The target is the ribonuclease P protein component from Thermodesulfobium.

Target sequence: MIHKSALISNSKEILRVFNSKKREGHYVNIFYRPSLYSRVCVIVSKKVSKSSVKRNYMKRFIKSFFIMDFLYNTDRRNFFDIIILVKKPFCKTNKGEVYQELKRLCKDL

Starting minibinder sequence: LDELERLLRRTQRAERAGDRRRARRLLRRLNRRAARTFERMARGDPAEEAEAATEEGDRRRMRRMQRVLEQILELDYQLYPELHQ

In silico complex, binder last:
Amino acid sequence: MIHKSALISNSKEILRVFNSKKREGHYVNIFYRPSLYSRVCVIVSKKVSKSSVKRNYMKRFIKSFFIMDFLYNTDRRNFFDIIILVKKPFCKTNKGEVYQELKRLCKDL
Amino acid sequence: LDELERLLRRTQRAERAGDRRRARRLLRRLNRRAARTFERMARGDPAEEAEAATEEGDRRRMRRMQRVLEQILELDYQLYPELHQ
């Protein structure tokens, strides 16, 4: 199956996930809802950064995290539709903090 | 990342040739290598930071890494369809 099958693209499904469980961090919030297989929606608004280059960078980093932690992680027993909402900008110098935050927020899922 | 991309191409060639046993073996190595590379890039390990010293360099490496991970996912679906129902 192509990588597009791991993306939540239906607005009705996105709303259901937003109204489900939530975990909050400093840089991101995670919304999640049980599912048969894991899918992701990464949201970076123009309010966080007006630069499309910076927004795309943040989306790529978070999507890469999702692929490694939710799709390739063979230890997972539960699967989720997940929304990762970026609320503070990050770049090269502090992406390590975001990585550790994502690991913490997704622990025990 | 160059080594990861070369391993990806070898795995893709094995898959296209129909050598499923070799392709699956290579895919396992590819997954391990990709996990290490991404983790180092995400944490800013010195081995990865040398090539990504600038913001532009870091952006290019992240784009390359994302492309590799997406292609590995495609291979996983092709070689292990029973795991992706």

All structures and binding outcomes described here are computed predictions, not measurements.

## Round 1: Asn31Arg

The predicted effect of Asn31Arg on target engagement is an improvement, and this variant becomes the baseline, the design to beat. In the binder's second helix, asparagine only grazes target Tyr72, and arginine only grazes target Met68. Such faint contacts do not explain the gain.

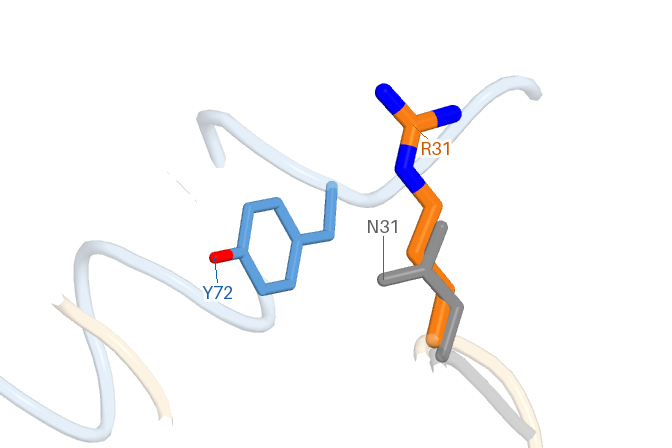
Asn31Arg beside target Tyr72, with the old side chain in gray, the new one in orange and the target in blue. In every panel, a dashed line is a polar contact in that particular model; the text goes by what most predictions agree on, which may be fewer bonds.

## Round 2: Phe38Gln

In the Phe38Gln variant, modelled binding is far weaker, so the baseline stands. The phenylalanine, also in helix 2, nestles among target Phe61, Ser64, Phe65, Met68 and Tyr99. With glutamine, the binder cannot be placed reliably. A polar amide is probably a poor filling for this largely hydrophobic patch.

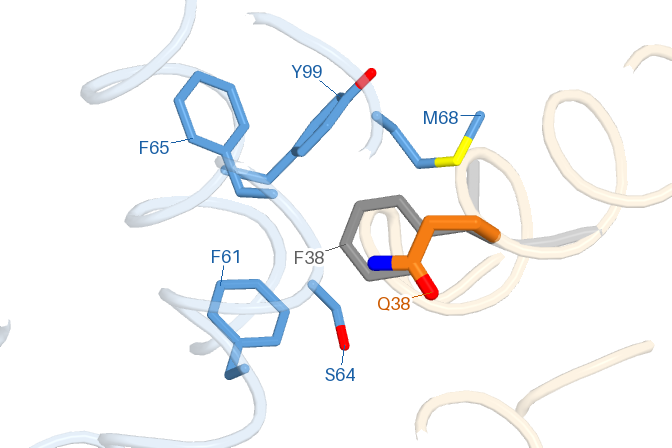
Phe38Gln with target Phe61, Ser64, Phe65, Met68 and Tyr99.

## Round 3: Leu69Ile

For Leu69Ile, the computed result is much tighter binding, and the substitution is carried forward. Both side chains lie against target Ser64, Ile67 and Met68 from helix 3. Backbone hydrogen bonds from binder positions 69 and 73 to target Tyr72 disappear, as does Leu73's contact with target Leu71, while binder Asp76 now meets Tyr72. Isoleucine's branch near the backbone may seat the helix more favorably.

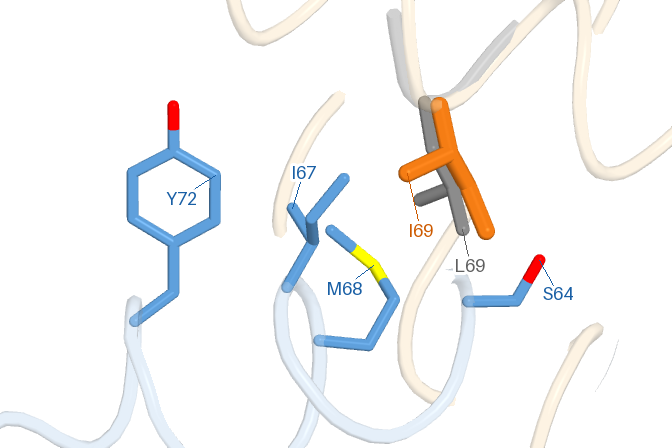
Leu69Ile with target Ser64, Ile67, Met68 and Tyr72.

## Round 4: Glu70Gln and Tyr77His

If Glu70Gln and Tyr77His are applied to helix 3, binding is expected to stay flat, and neither is kept. Gln70 still touches target Met1 but loses glutamate's hydrogen bonds to the Met1 and Ile2 backbone. His77 stays against target His3 and hydrogen-bonds to it, whereas tyrosine bonds to Ser5. These changes may be minor or may cancel.

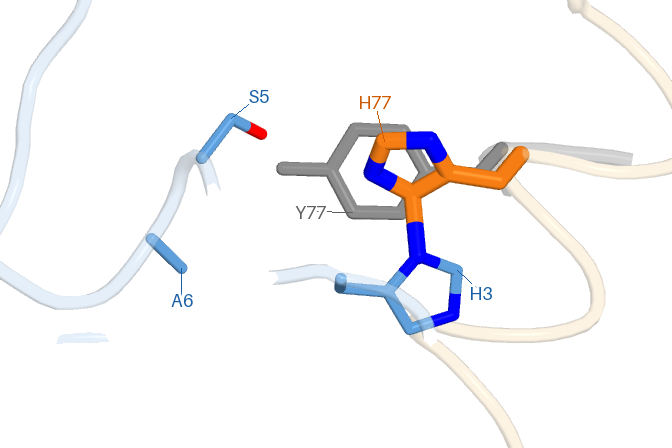
Tyr77His with target His3, Ser5 and Ala6.

## Round 5: Ala42Tyr

The Ala42Tyr variant is predicted to engage the target far less strongly and is dropped. Alanine, in helix 2, contacts target Phe61 and Tyr99 and makes a backbone hydrogen bond with Gly96. Tyrosine loses that bond and forms one with target Ser64. Binder Phe38, Met62 and Ile69 lose touch with target Phe61, Tyr57 and Ser64, respectively. Despite new polar links to target Lys92 and Lys95, the ring's placement seems to unsettle the central packing.

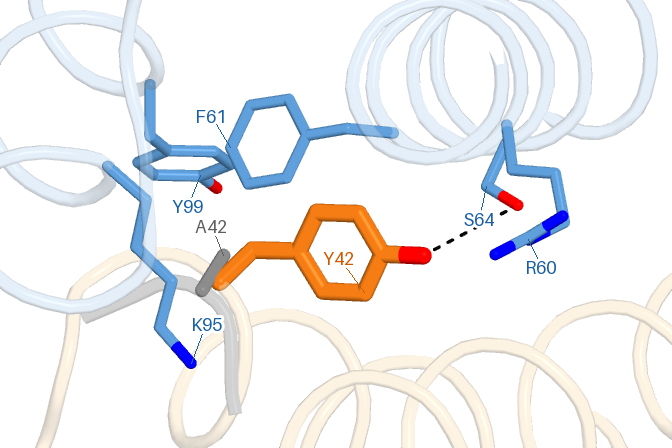
Ala42Tyr with target Arg60, Phe61, Ser64, Lys95 and Tyr99.

## Round 6: Ala34Phe

What Ala34Phe does to predicted binding is reduce it, so alanine stays. This helix 2 position goes from skimming target Met68 to pressing against Ser64, Ile67, Met68 and Tyr72. Other contacts form too, but binder Ile69 loses Met68, and the backbone hydrogen bonds from binder Met41 and Ala42 to target Lys95 and Gly96 break. The ring may be competing for space that Ile69 already uses well.

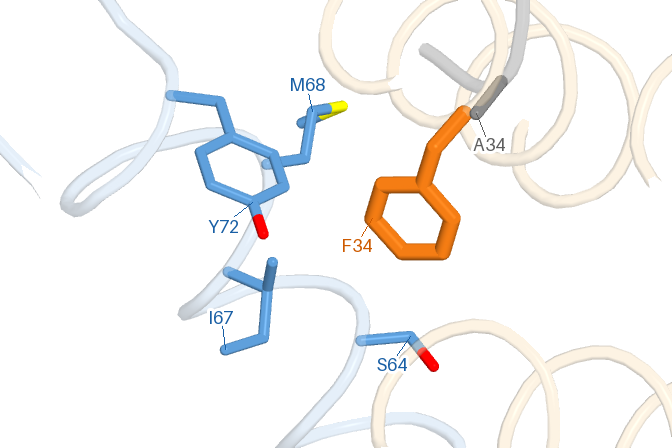
Ala34Phe with target Ser64, Ile67, Met68 and Tyr72.

## Round 7: Phe38Met and Tyr77His

The modelled effect of Phe38Met with Tyr77His is a large loss of engagement, and both are discarded. Methionine retains target Phe61 and Ser64 but not Phe65, Met68 or Tyr99, and binder Arg43 also leaves Tyr99. His77 behaves as in round 4. The pairing prevents assigning blame, though the result fits round 2's suggestion that this patch suits a broad, nonpolar ring.

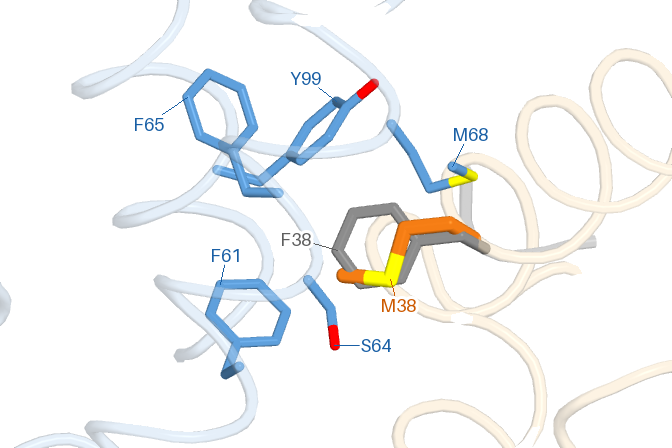
Phe38Met with target Phe61, Ser64, Phe65, Met68 and Tyr99.

## Round 8: Glu70Tyr and Leu83Tyr

With Glu70Tyr and Leu83Tyr, predicted binding is weaker, and the baseline is unchanged. Tyr70 trades hydrogen bonds to the target's N-terminal backbone for contact with Ile67. In the binder's tail, Leu83 brushes target Tyr37, while Tyr83 finds no lasting partner. Either substitution could contribute to the decline.

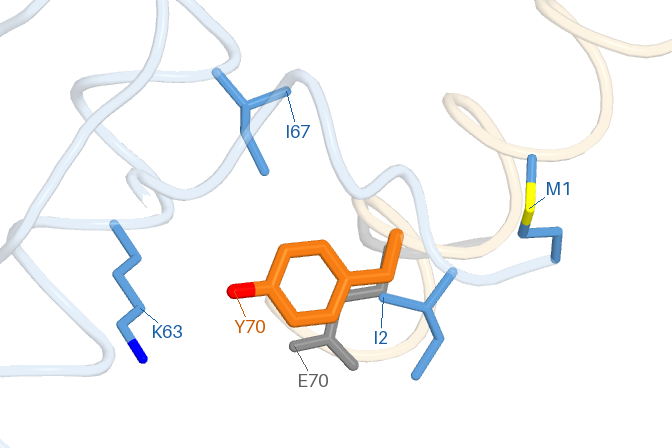
Glu70Tyr with target Met1, Ile2, Lys63 and Ile67.

## Round 9: Gln66Ser and Glu70Asp

For Gln66Ser with Glu70Asp, the computed result is tighter binding, and both join the baseline. Ser66 remains against target Arg60, and Asp70 keeps the hydrogen bond to Met1's backbone but not Ile2's. Binder Asp76 gains a hydrogen bond to target Tyr72, while Tyr77 now rests on target Ser5 instead of bonding to it. Shorter side chains may let helix 3 settle better, but their individual contributions are unknown.

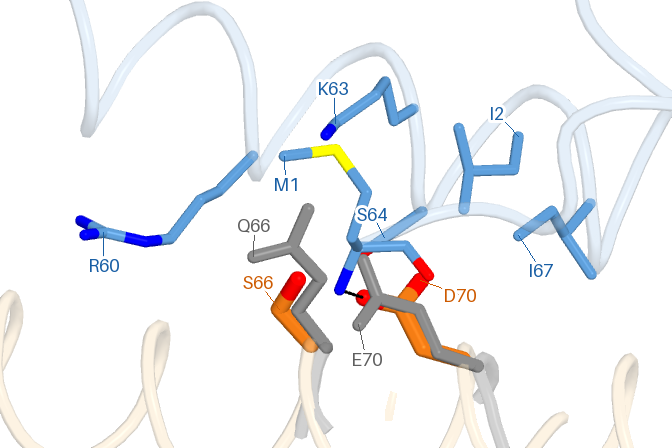
Gln66Ser and Glu70Asp with target Met1, Ile2, Arg60, Lys63, Ser64 and Ile67.

## Round 10: Glu55Leu and Glu74Met

If Glu55Leu and Glu74Met are introduced, expected binding holds level, and neither is adopted. Both remove a negative charge from helix 3. Leucine leans on target Cys91 and Lys92 as glutamate does, and position 74 remains at the fringe of target His3. The added hydrophobicity apparently finds nothing more to cover.

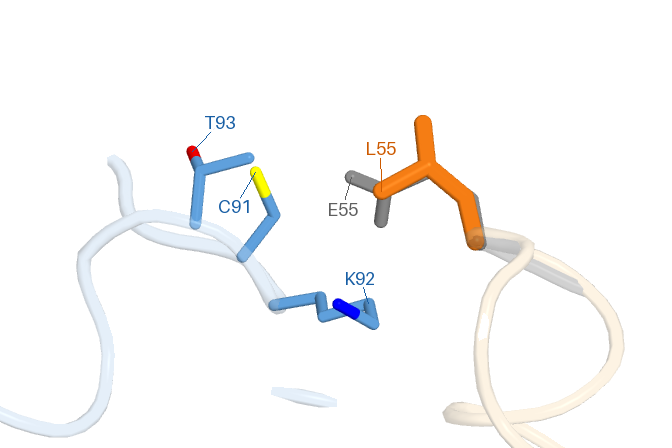
Glu55Leu with target Cys91, Lys92 and Thr93.

## Round 11: Arg63Asn

The Arg63Asn variant engages the target about as strongly as the baseline in the prediction, and is set aside. Arginine in helix 3 lies against the like-charged target Arg60. Asparagine hydrogen-bonds to it instead, and binder Met62 gains contact with target Lys95. Removing a repulsion looks attractive, but perhaps water already screens these charges.

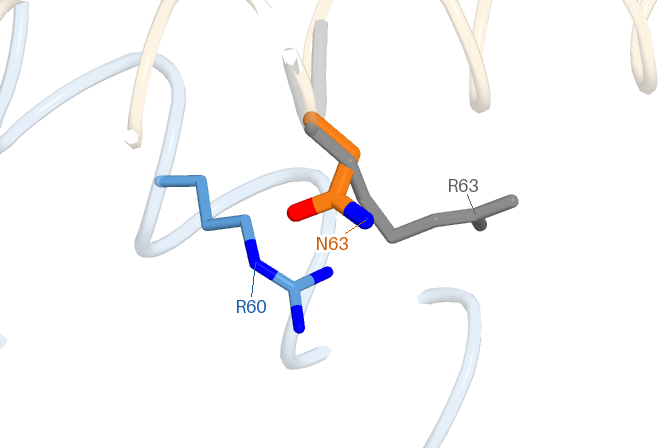
Arg63Asn with target Arg60.

## Round 12: Met62Tyr

Met62Tyr reduces modelled binding, so methionine is retained. From helix 3, both residues contact target Tyr57 and Phe61, and tyrosine adds Lys95. As in round 5, polar links to target Lys92 and Lys95 appear while binder Phe38 loses Phe61 and Ala42 loses its Gly96 bond. Binder Asp58 also stops resting on Tyr57. Flexible methionine probably accommodates its neighbors better than a rigid ring.

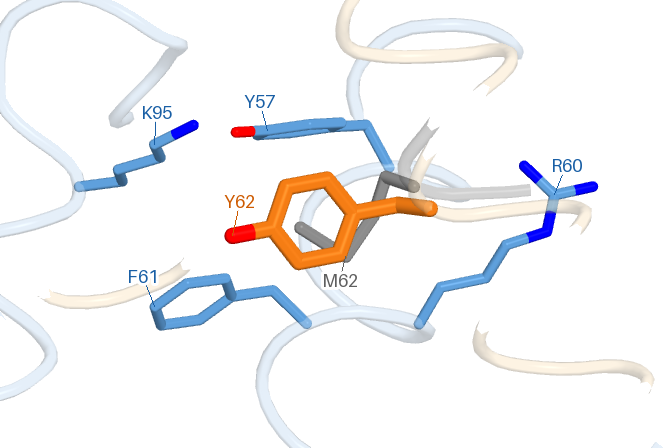
Met62Tyr with target Tyr57, Arg60, Phe61 and Lys95.

## Round 13: Ile72Leu

The predicted effect of Ile72Leu is negligible, and isoleucine stays. Either isomer sits against target Tyr72 from helix 3. Unlike position 69, this spot seems indifferent to where the side chain branches.

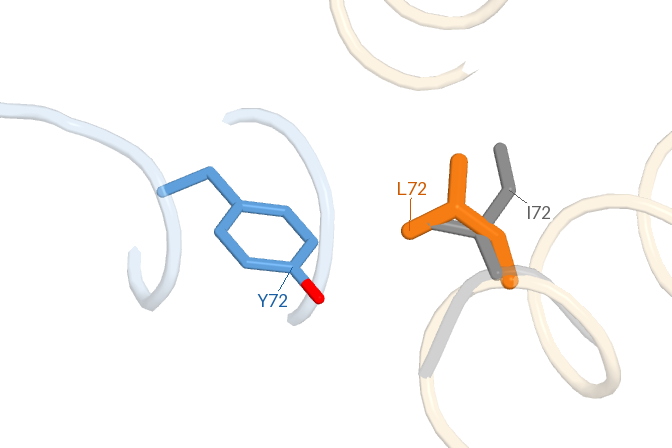
Binder Ile72Leu with target Tyr72.

## Round 14: Ala42Trp

In the Ala42Trp variant, computed binding is about as strong as the baseline's, and it is not kept. Tryptophan retains target Phe61 and Tyr99 and reaches Gln100, while binder Asp70 meets target Ile2. The backbone bonds to target Lys95 and Gly96 vanish, along with binder Glu39's contact with Tyr99. Size alone therefore cannot explain round 5. Direction may matter, since tryptophan extends toward Gln100 rather than Ser64 and leaves binder Phe38's contacts intact.

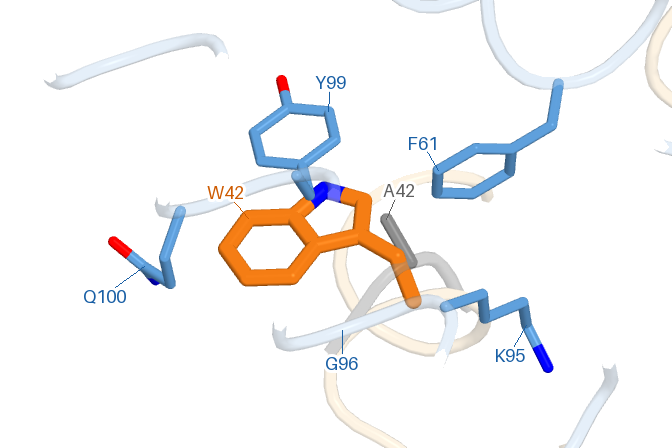
Ala42Trp with target Phe61, Lys95, Gly96, Tyr99 and Gln100.

## Round 15: Ala53Val

For Ala53Val, computed binding is essentially unaltered, and the baseline remains. Both residues only skim target Lys92 from the loop before helix 3, probably too distantly for a little extra bulk to matter.

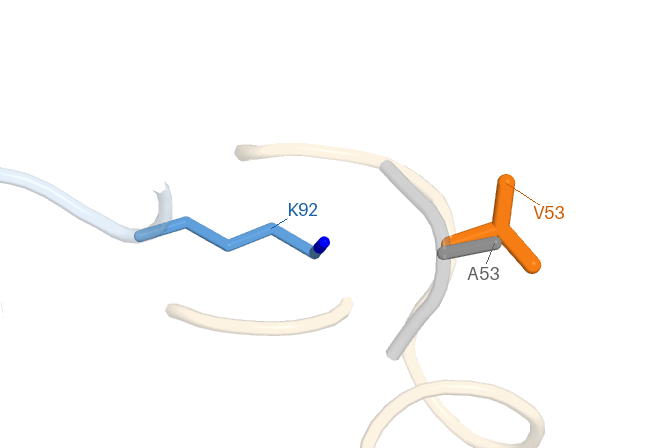
Ala53Val with target Lys92.

## Round 16: Ser66Glu and Glu74Val

If Ser66Glu and Glu74Val are applied, predicted binding goes down, and both are dropped. Glu66 forms salt bridges with target Arg60 and Lys63, where serine simply touches Arg60. Position 74 shifts its glancing contact from target His3 to Ile2. Binder Leu73 gains target Tyr72, and Tyr77 loses target Ser5. The cause is unclear, but surface salt bridges may not repay the cost of shedding water.

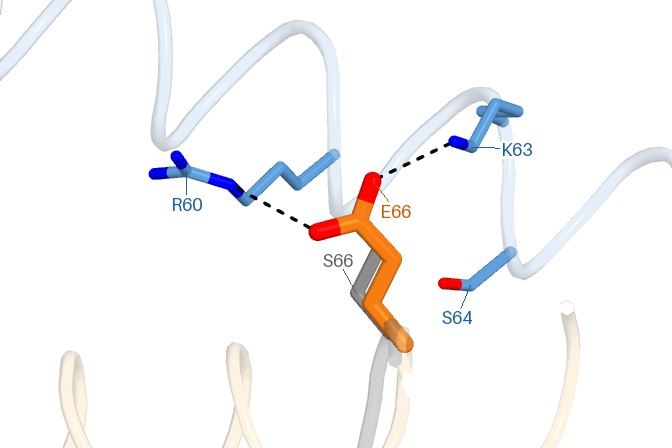
Ser66Glu with target Arg60, Lys63 and Ser64.

## Round 17: Ile69Tyr and Asp76Glu

The variant with Ile69Tyr and Asp76Glu is modelled to engage the target far less strongly and is discarded. Tyr69 meets target Ser64, Ile67 and Met68, as isoleucine does, while Glu76 touches target Tyr72 without aspartate's hydrogen bond. Binder Arg61 also approaches the like-charged target Lys95. Crowding at 69, the lost bond or both could be responsible.

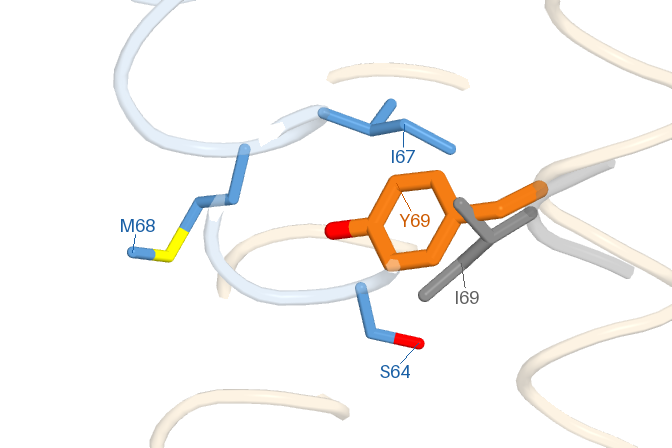
Ile69Tyr with target Ser64, Ile67 and Met68.

## Round 18: Arg31Ile and Glu39Gln

Together, Arg31Ile and Glu39Gln do essentially nothing to predicted binding, and neither is retained. In helix 2, Arg31 by now rests on target Tyr72, and isoleucine does likewise. Gln39 preserves glutamate's contact with target Tyr99. These contacts seem to rely on side-chain surface more than charge.

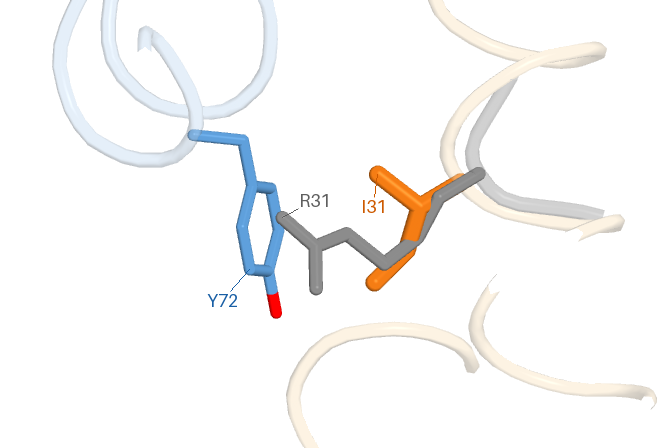
Arg31Ile with target Tyr72.

## Round 19: Glu55Lys

Glu55Lys leaves expected engagement comparable to the baseline and is not adopted. Lysine makes looser contact with target Cys91 and Lys92 than glutamate does. That even a charge reversal is tolerated suggests this part of helix 3 contributes little.

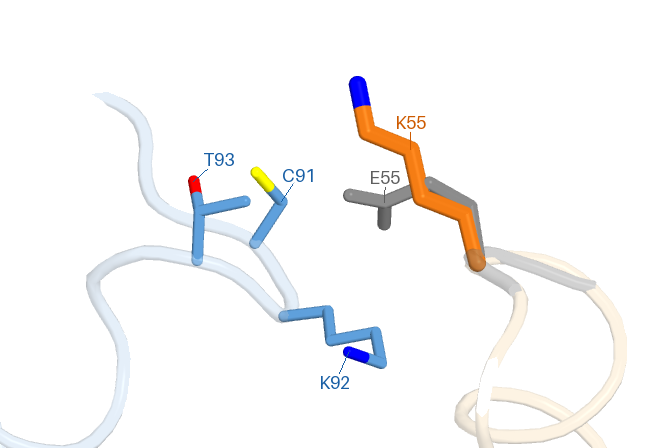
Glu55Lys with target Cys91, Lys92 and Thr93.

## The final design

The best design is the round 9 variant, carrying Asn31Arg, Gln66Ser, Leu69Ile and Glu70Asp. It is predicted to bind far better than the start, with a confidently modelled interface.

Final sequence: LDELERLLRRTQRAERAGDRRRARRLLRRLRRRAARTFERMARGDPAEEAEAATEEGDRRRMRRMSRVIDQILELDYQLYPELHQ

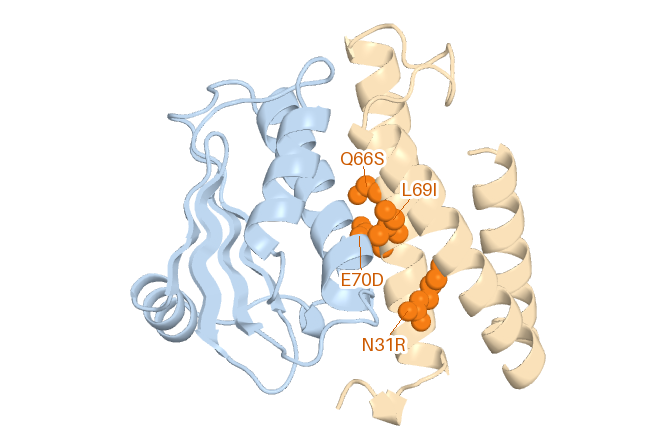
The final complex, with the target in pale blue, the binder in pale orange and side chains that differ from the start as orange spheres.

## What the predictions favor

The predictions favor a hydrophobic center on the binder: aromatic Phe38 against target Phe61, Phe65, Met68 and Tyr99, branched Ile69 against Ile67 and Met68, and flexible Met62 against Tyr57 and Phe61. Alanine suits neighboring positions 34 and 42, although 42 tolerates tryptophan.

Around this center, they favor the short polar pair Ser66 and Asp70, facing target Arg60 and Met1, with Arg31 and Asp76 beside target Tyr72. Binder Asp58 links to target Tyr57 and Lys95, but its importance is untested. Binder positions 53, 55, 63 and 72 appear permissive.

The changes to avoid are replacing Phe38 and introducing rings that disturb the central packing, as Phe34, Tyr42 and Tyr62 appear to do. Extra contacts and salt bridges do not by themselves improve predicted binding, while the gains that can be tied to the interface come from subtle changes in side-chain shape and length.